Biochemist: The target is the antiterminator LoaP from Eubacteriales, with this sequence: MTINYFVFFVQTGKEQMACDFLNKMMNDINTVAFIPKIEVIYKKSKNTHKELKPMFAGYVIVRTLMDAESFITEAIMTTKYIKWFINLLGKQEPDCMALNEQESNFILSLCNKDYIVEQSLGLIKGDQIIINSGPLKGRESRIKRIDRHKRRALIELQFMGQIRNVYVSLEILSKSREGFPINNITALEC

The starting minibinder is: MKEDKEKIEFEFKVVELLFELLSPIPDKEDFRAMFFKLMPLALNRPVDSFDELQEEIEEIVKKERK

Here is the predicted structure of the unmutated complex.
């Protein structure tokens, strides 16, 4: 019994309806559609607002225990009248999946139980990024760039066999220029 | 491009309508069967015919609930 991951490409902005459609209409109890989402946090006047955005715009991931041939047949029949389902990815071979185990495991490791990549919290000390909490803790080497003003980090991952750069939420609580070795830091007056 | 976008939005509204109208059906197979019976009625319809299509679908669902 093997878990398979397929991906639907859908019209951007229709991801949630496509996900709900698949979960309602797929004729198998062991098949679940989901959308990995990024928590986006804005500060607006005195208030902080949270918003969820798709991690991969236009894509809906399907986790299934169905064999590939049976899943592809059922998926095509289920979506045959629905034009905002643009393509089903992973069809080339019956044993080929759109996401391999390494890709799916990494993506899911960033997510909570609701498939949301929550905000990480960290600090910058000299040239080093230190993550105190959140999905990026222990994954600092994956961070390619930080935008403090937009409260996000650009990370690198693999998605459907290609390297993708995606933004995830990161709040930098403090930034200091003291990035010297520890022997220099021990001369500090802190 | 504009025509394709309008047609996709029309069909999106039809799916929303069907999910609302068919929601009382508890059995998944019965829900699917009715959906696949009704969805083709939206194919090749003008995008400005939603209200007419809605009335047609509502009438069919009303009769099938007997």
């Amino acid at each position: 019994m093997t878990i398979n991951y397929f991906v639907f490409f859908v019209q951007t902005g229709k991801e949630q309806m496509a996900c709900d459609f698949l979960n309602k209409m797929m004729n198998d109890i062991n098949t679940v559609a989901f959308i990995p989402k990024i928590e986006v946090i804005y500060k607006k006047s005195k208030n902080t607002h949270k918003e969820l955005k798709p991690m991969f715009a236009g894509y809906v991931i399907v986790r299934t225990l169905m064999d590939a041939e049976s899943f592809i047949t059922e998926a095509i029949m289920t979506t045959k009248y629905i034009k905002w389902f643009i393509n089903l990815l992973g069809k080339q071979e019956p044993d080929c999946m759109a996401l391999n185990e390494q890709e799916s495991n990494f993506i899911l490791s960033l997510c909570n139980k609701d498939y949301i990549v929550e905000q990480s919290l960290g600090l910058i000390k000299g040239d080093q990024i230190i993550i105190n909490s959140g999905p990026l803790k222990g994954r600092e080497s994956r961070i390619k760039r930080i935008d403090r003003h937009k409260r996000r980090a650009l990370i690198e991952l693999q998605f459907m066999g290609q390297i993708r750069n995606v933004y995830v939420s990161l709040e930098i609580l403090s930034k200091s220029r003291e990035g010297f070795p520890i022997n220099n830091i021990t001369a500090l007056e802190c | 491009m504009k025509e394709d976008k309008e047609k996709i939005e029309f069909e999106f509204k039809v799916v929303e309508l069907l999910f609302e109208l068919l929601s009382p059906i508890p059995d998944k197979e019965d829900f699917r069967a009715m959906f696949f019976k009704l969805m083709p009625l939206a194919l090749n319809r003008p995008v400005d015919s939603f209200d007419e299509l809605q009335e047609e679908i509502e009438e069919i669902v009303k009769k099938e609930r007997k």

Structural biologist: Every structure and binding effect we discuss is a computed prediction, not a measurement.

Biochemist: The first design is V15I. The binder's V15, in helix 1, rests against the target's M17, F21 and W84. How would you summarise the effect?

Structural biologist: Predicted binding is reduced. Isoleucine keeps W84 and reaches the target's I82, but loses M17 and F21. Its extra carbon may fit this hydrophobic patch less well.

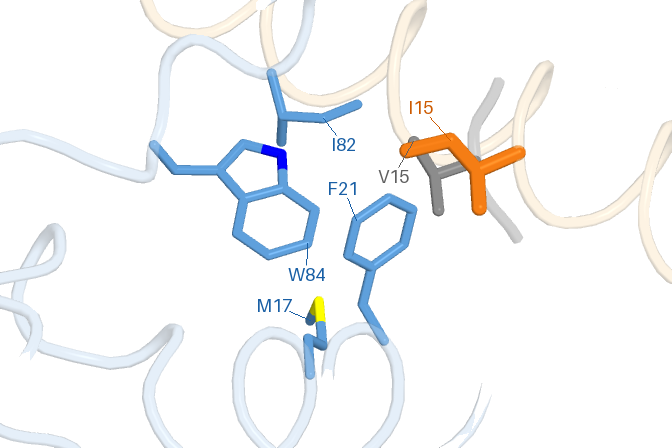
V15I beside the target's M17, F21, I82 and W84, with the old side chain gray, the new one orange and target residues blue. Each close-up shows one of several predicted models, with close polar atoms joined by dashes; only those that persist from model to model count as bonds in the text.

Biochemist: F31M changes a helix 2 ring that lies against the target's K24 and M25. Beneficial, detrimental or neutral?

Structural biologist: Detrimental, by prediction. Methionine touches the same residues, though the binder's V15 loses the target's F21. A rigid ring probably supports this surface better than a flexible chain.

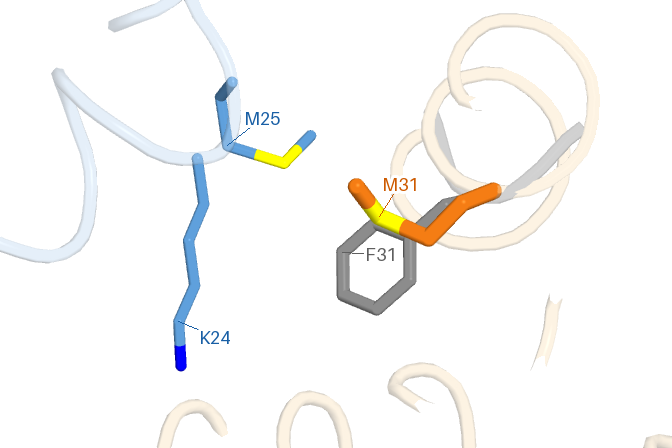
F31M with the target's K24 and M25.

Biochemist: K28E+F31H changes that ring along with the binder's K28, which touches the target's M25 and hydrogen-bonds to the M26 backbone. Does it bind better?

Structural biologist: No, predicted binding is far worse, and the binder cannot be placed reliably. Glutamate cannot donate lysine's hydrogen bond, and histidine is more polar than phenylalanine. Either could be responsible.

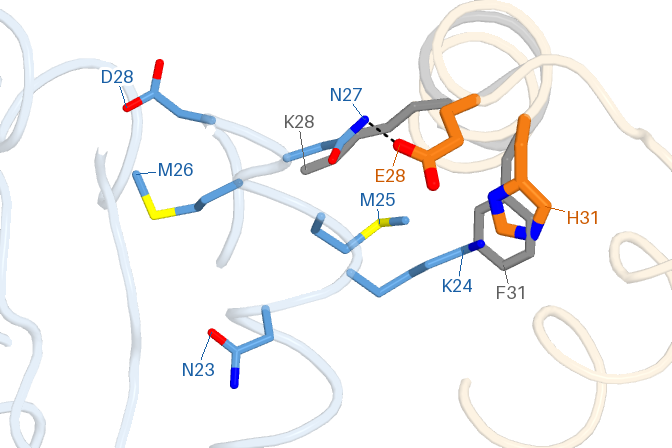
K28E+F31H near the target's stretch from N23 to D28.

Biochemist: Next is V15I+R32Y. The binder's R32 touches the target's M25 and N27, hydrogen-bonds to T78 and the M25 backbone, and forms a salt bridge with E74. What happens to binding?

Structural biologist: It is predicted to fall sharply, with no dependable pose. V15I alone costs less, so replacing arginine probably adds to the damage. Tyrosine cannot reproduce that charged network.

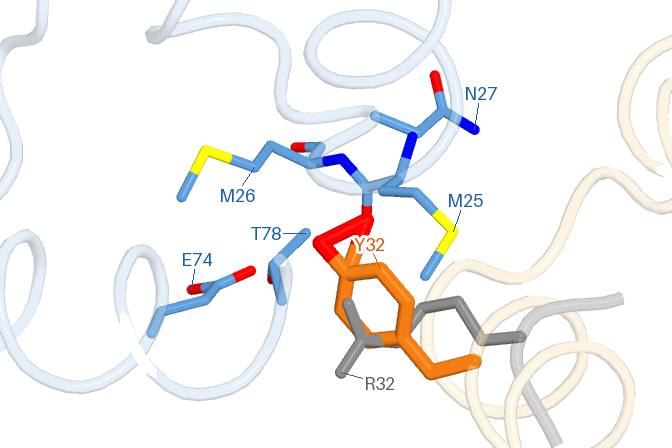
R32Y with the target's M25, N27, E74 and T78.

Biochemist: In F19Y+E29R, the original F19 contacts the target's F21, K24 and M25, while E29 hydrogen-bonds to its N27. Which label fits?

Structural biologist: Strongly detrimental in the prediction, and the binding geometry is uncertain. A hydroxyl beside hydrophobic groups could be costly, as could the charge reversal, but I cannot separate them.

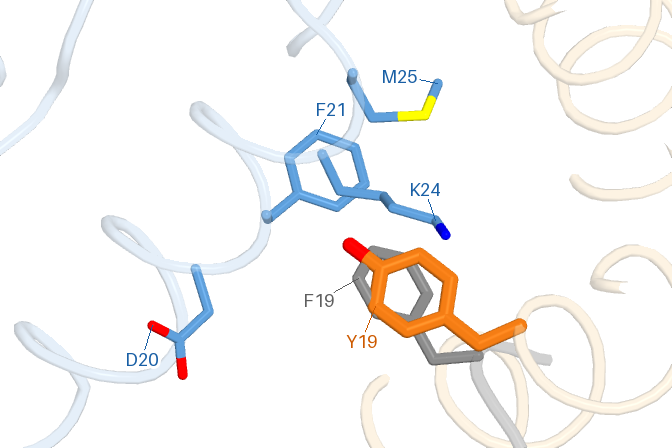
F19Y with the target's D20, F21, K24 and M25.

Biochemist: K28R alone replaces the lysine that meets the target's M25 and the M26 backbone. Is binding better?

Structural biologist: Yes, predicted binding goes up, and this becomes the parent sequence. Arginine hydrogen-bonds to the backbone of both M26 and D28 in the target, plausibly because its guanidinium offers several donors to that loop. Elsewhere, the binder's F36 gains the target's K80, while V15 loses F21.

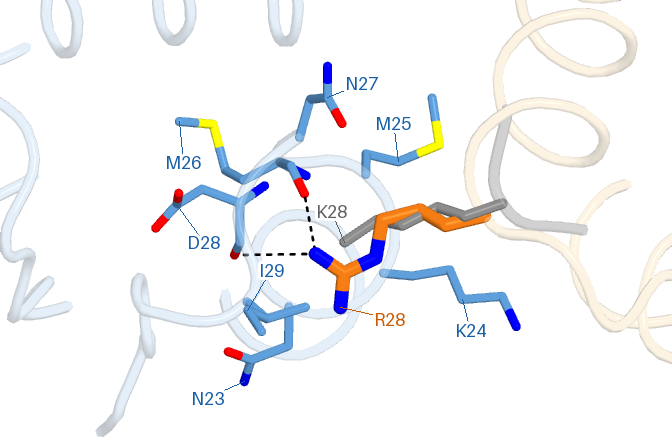
K28R beside the target's M25, M26, N27 and D28.

Biochemist: F12Y adds a hydroxyl to a helix 1 ring set against the target's K14, M17 and W84. What is the consequence?

Structural biologist: Reduced binding is predicted. Tyrosine keeps M17 and W84 but loses K14, and the binder's F36 lets go of the target's K80. The hydroxyl may shift the ring in this setting.

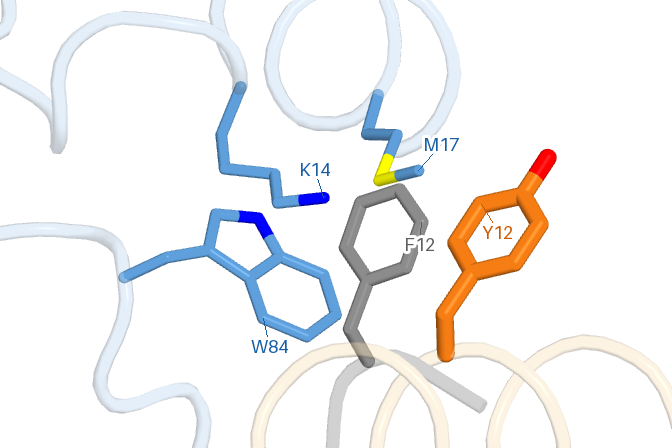
F12Y with the target's K14, M17 and W84.

Biochemist: Now I8L+F35L. The binder's I8 touches the target's Q11 and W84, and F35 touches its F21 and M25. How do you classify the pair?

Structural biologist: As heavily detrimental to predicted binding, with no trustworthy pose. Both positions stay hydrophobic, so shape or size probably matters, though I cannot say at which one.

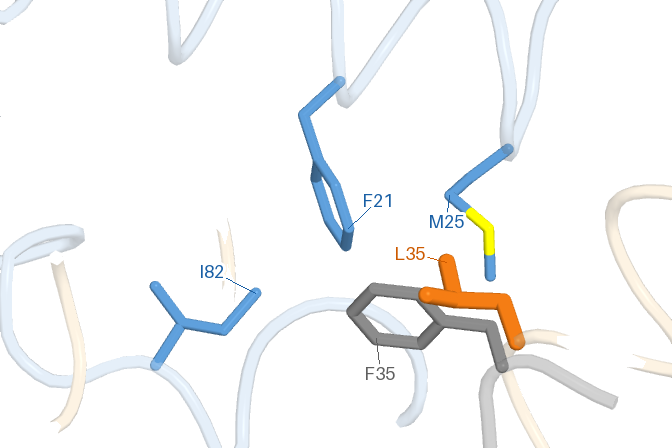
F35L with the target's F21, M25 and I82.

Biochemist: E11Q+F19M changes the binder's E11, which only grazes the target's Y81, K83 and W84, and F19, which lies on its F21, K24 and M25. Does binding improve?

Structural biologist: Yes, predicted binding rises greatly, and both mutations join K28R in the parent sequence. Glutamine rests against the target's K83 and hydrogen-bonds to the backbone of Y81 and K83. Methionine keeps F21 and K24 and trades M25 for D20. The binder's V15 also gains the target's I82, and R28 gains M25 and the N27 backbone. An amide can both donate and accept hydrogen bonds, which may suit exposed backbone, but neither mutation earns the credit alone.

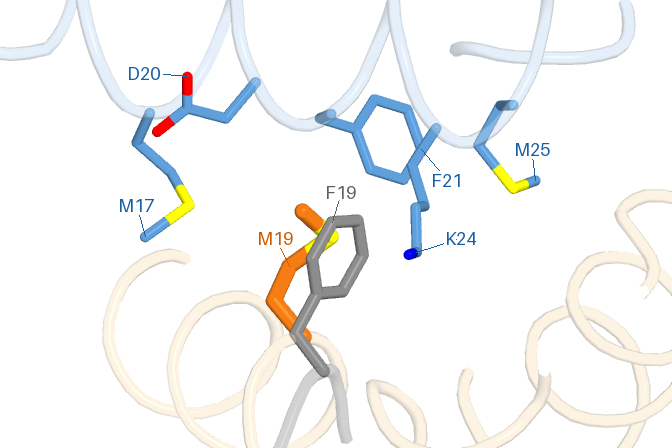
F19M with the target's M17, D20, F21, K24 and M25.

Biochemist: In V15W+F35H, the valine being replaced sits on the target's I82 and W84, and the phenylalanine on its F21 and M25. Your summary?

Structural biologist: Greatly reduced predicted binding, without a convincing pose. Tryptophan may crowd the valine's site, and histidine may be too polar for its hydrophobic neighbours.

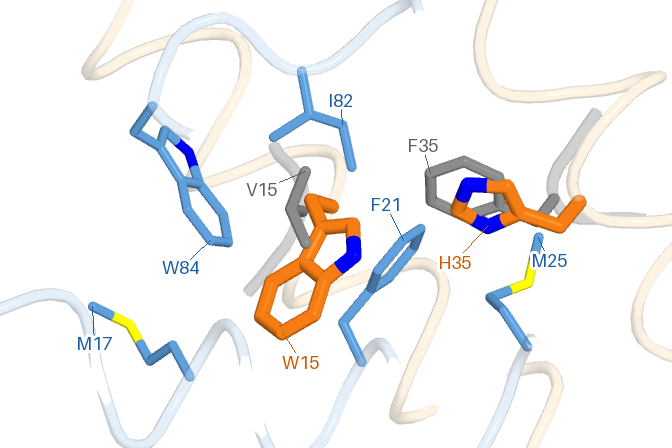
V15W+F35H with the target's M17, F21, M25, I82 and W84.

Biochemist: F12Y+E16K pairs the tyrosine substitution with a charge reversal. F12 contacts the target's K14, M17 and W84, and E16 contacts M17. Helpful, harmful or neutral?

Structural biologist: Neutral in the prediction, so the parent sequence stays. Both new side chains keep those contacts. Tyrosine retains K14 this time, which may explain its tolerance, but both the parent sequence and the accompanying mutation differ from before.

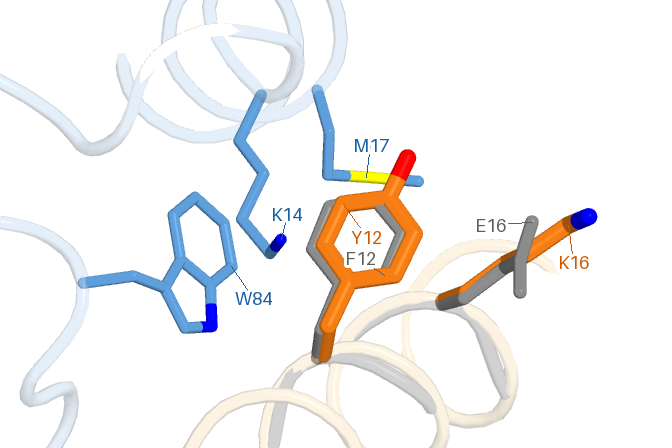
F12Y+E16K with the target's K14, M17 and W84.

Biochemist: Q11L replaces the binder's glutamine that bonds to the target's backbone at Y81 and K83. Does it bind better?

Structural biologist: No, it is predicted to bind far worse. Leucine's side chain makes no hydrogen bonds and merely brushes the target's W84. The binder's I8 also loses W84, and V15 loses I82. This single mutation suggests that the amide anchors helix 1 to that loop.

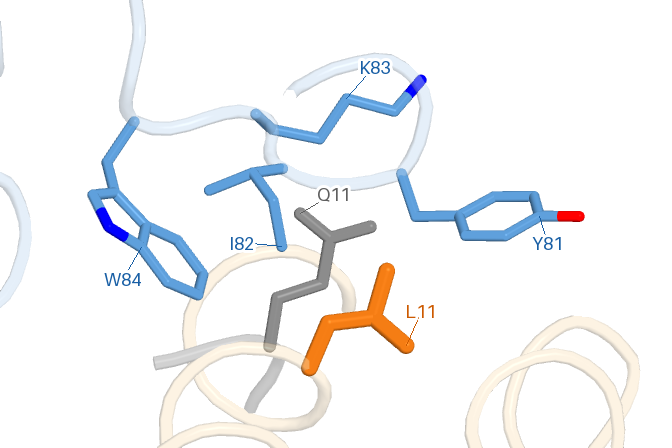
Q11L with the target's Y81, I82, K83 and W84.

Biochemist: K7R changes a helix 1 lysine with no persistent target contact. What is the effect?

Structural biologist: Predicted binding is essentially unaltered. Arginine reaches the target's K83, while the binder's R28 loses its bond to the N27 backbone. A peripheral contact between two positive side chains probably offers little.

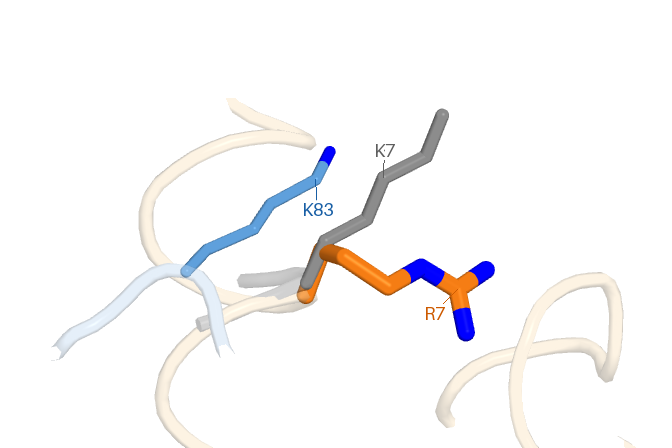
K7R with the target's K83.

Biochemist: The binder's M39, in helix 2, leans on the target's Y81. Which label does M39F get?

Structural biologist: Neutral, as modelled. The ring keeps Y81 and adds I82, but the binder's V15 loses I82, R32 loses its bond to T78, and F36 loses M77. The gains and losses may cancel.

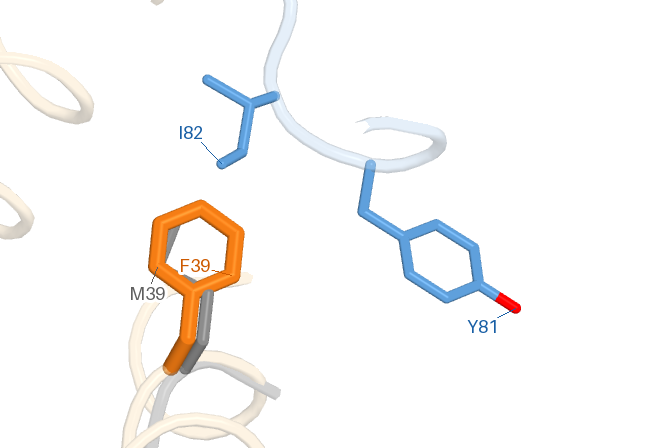
M39F with the target's Y81 and I82.

Biochemist: F31R+M39R puts arginines where the binder meets the target's K24 and M25 at one site and Y81 at the other. Is binding stronger?

Structural biologist: No, predicted binding drops steeply, and no reliable pose emerges. Burying charge in hydrophobic contacts is a likely cost, though it could arise at either position.

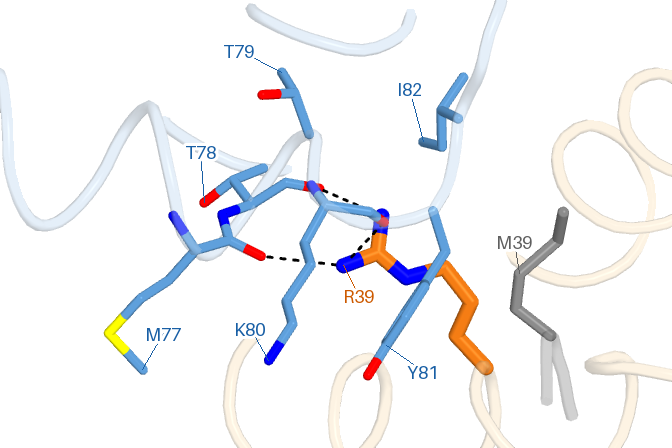
M39R near the target's stretch from M77 to I82.

Biochemist: F12E puts an acid in place of the ring against the target's K14, M17 and W84. What follows?

Structural biologist: Much weaker predicted binding. Glutamate keeps M17 and forms a salt bridge with K14, but the binder's E9 loses its own bridge to that lysine. Both position 12 and I8 lose W84. The design seems to give up aromatic packing merely to exchange one ion pair for another.

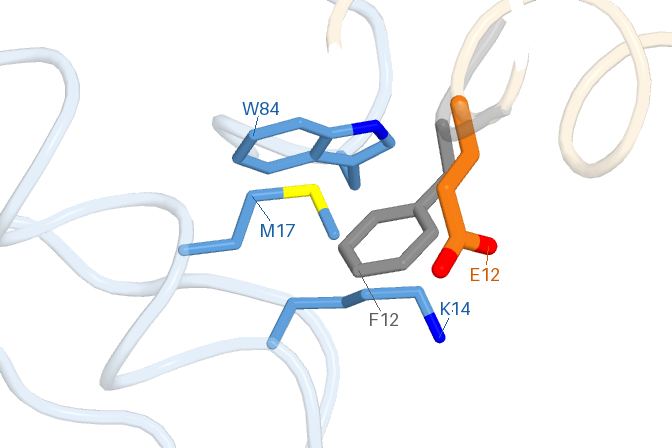
F12E with the target's K14, M17 and W84.

Biochemist: D4E+F12Y changes that same ring and lengthens the binder's D4, which has no lasting target contact. Beneficial, detrimental or neutral?

Structural biologist: The prediction is neutral. Glutamate only skims the target's K83, and tyrosine keeps K14, M17 and W84. Again, tyrosine appears tolerable when the ring's contacts survive.

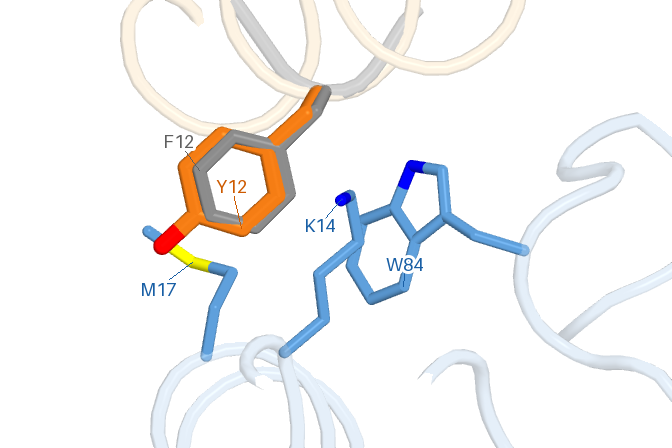
F12Y with the target's K14, M17 and W84.

Biochemist: S49A changes a binder loop residue with no steady hold on the target. Does binding go up?

Structural biologist: No, predicted binding stays about the same. Alanine makes no steady contact either, which probably explains it, although the binder's R28 loses its bond to the target's N27 backbone.

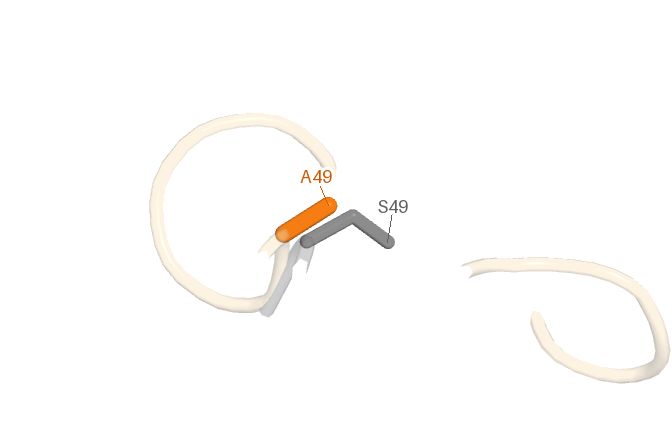
S49A, with no target residue close enough to be drawn.

Biochemist: Which design is best overall?

Structural biologist: The one carrying E11Q+F19M+K28R. It is predicted to bind far better than the start, with a confidently modelled interface: MKEDKEKIEFQFKVVELLMELLSPIPDREDFRAMFFKLMPLALNRPVDSFDELQEEIEEIVKKERK

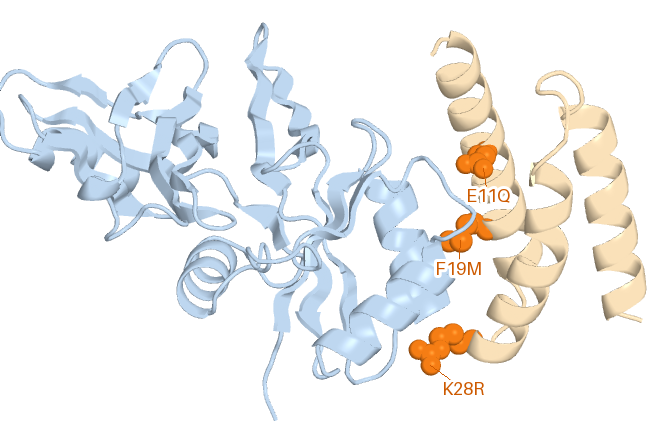
The final complex, with the target pale blue, the binder pale orange and the side chains that differ from the start as orange spheres.

Biochemist: So what does this target want from a binder?

Structural biologist: The predictions favor a closely fitted hydrophobic face with polar anchors at its edges. On helix 1, they favor an aromatic ring at 12 against the target's M17 and W84, a compact valine at 15, and glutamine at 11 bonding to the backbone of Y81 and K83. I8 adds packing on W84, and E9 pairs with K14. Methionine suits 19, although its own contribution is unresolved.

On helix 2, they favor arginine at 28 for the target's loop backbone and phenylalanine at 31 against K24 and M25. R32 and F35 look worth keeping, on the evidence of paired mutations only. The binder's F36, M39, P40 and L43 cover the target's Y81, and position 39 also accepts phenylalanine.

The predictions argue against enlarging 15, losing the ring at 12 or 31, removing the amide at 11, or putting charge into the hydrophobic face. Conservative changes at 4, 7 and 49 offer little, and an added contact is worth checking against what it displaces.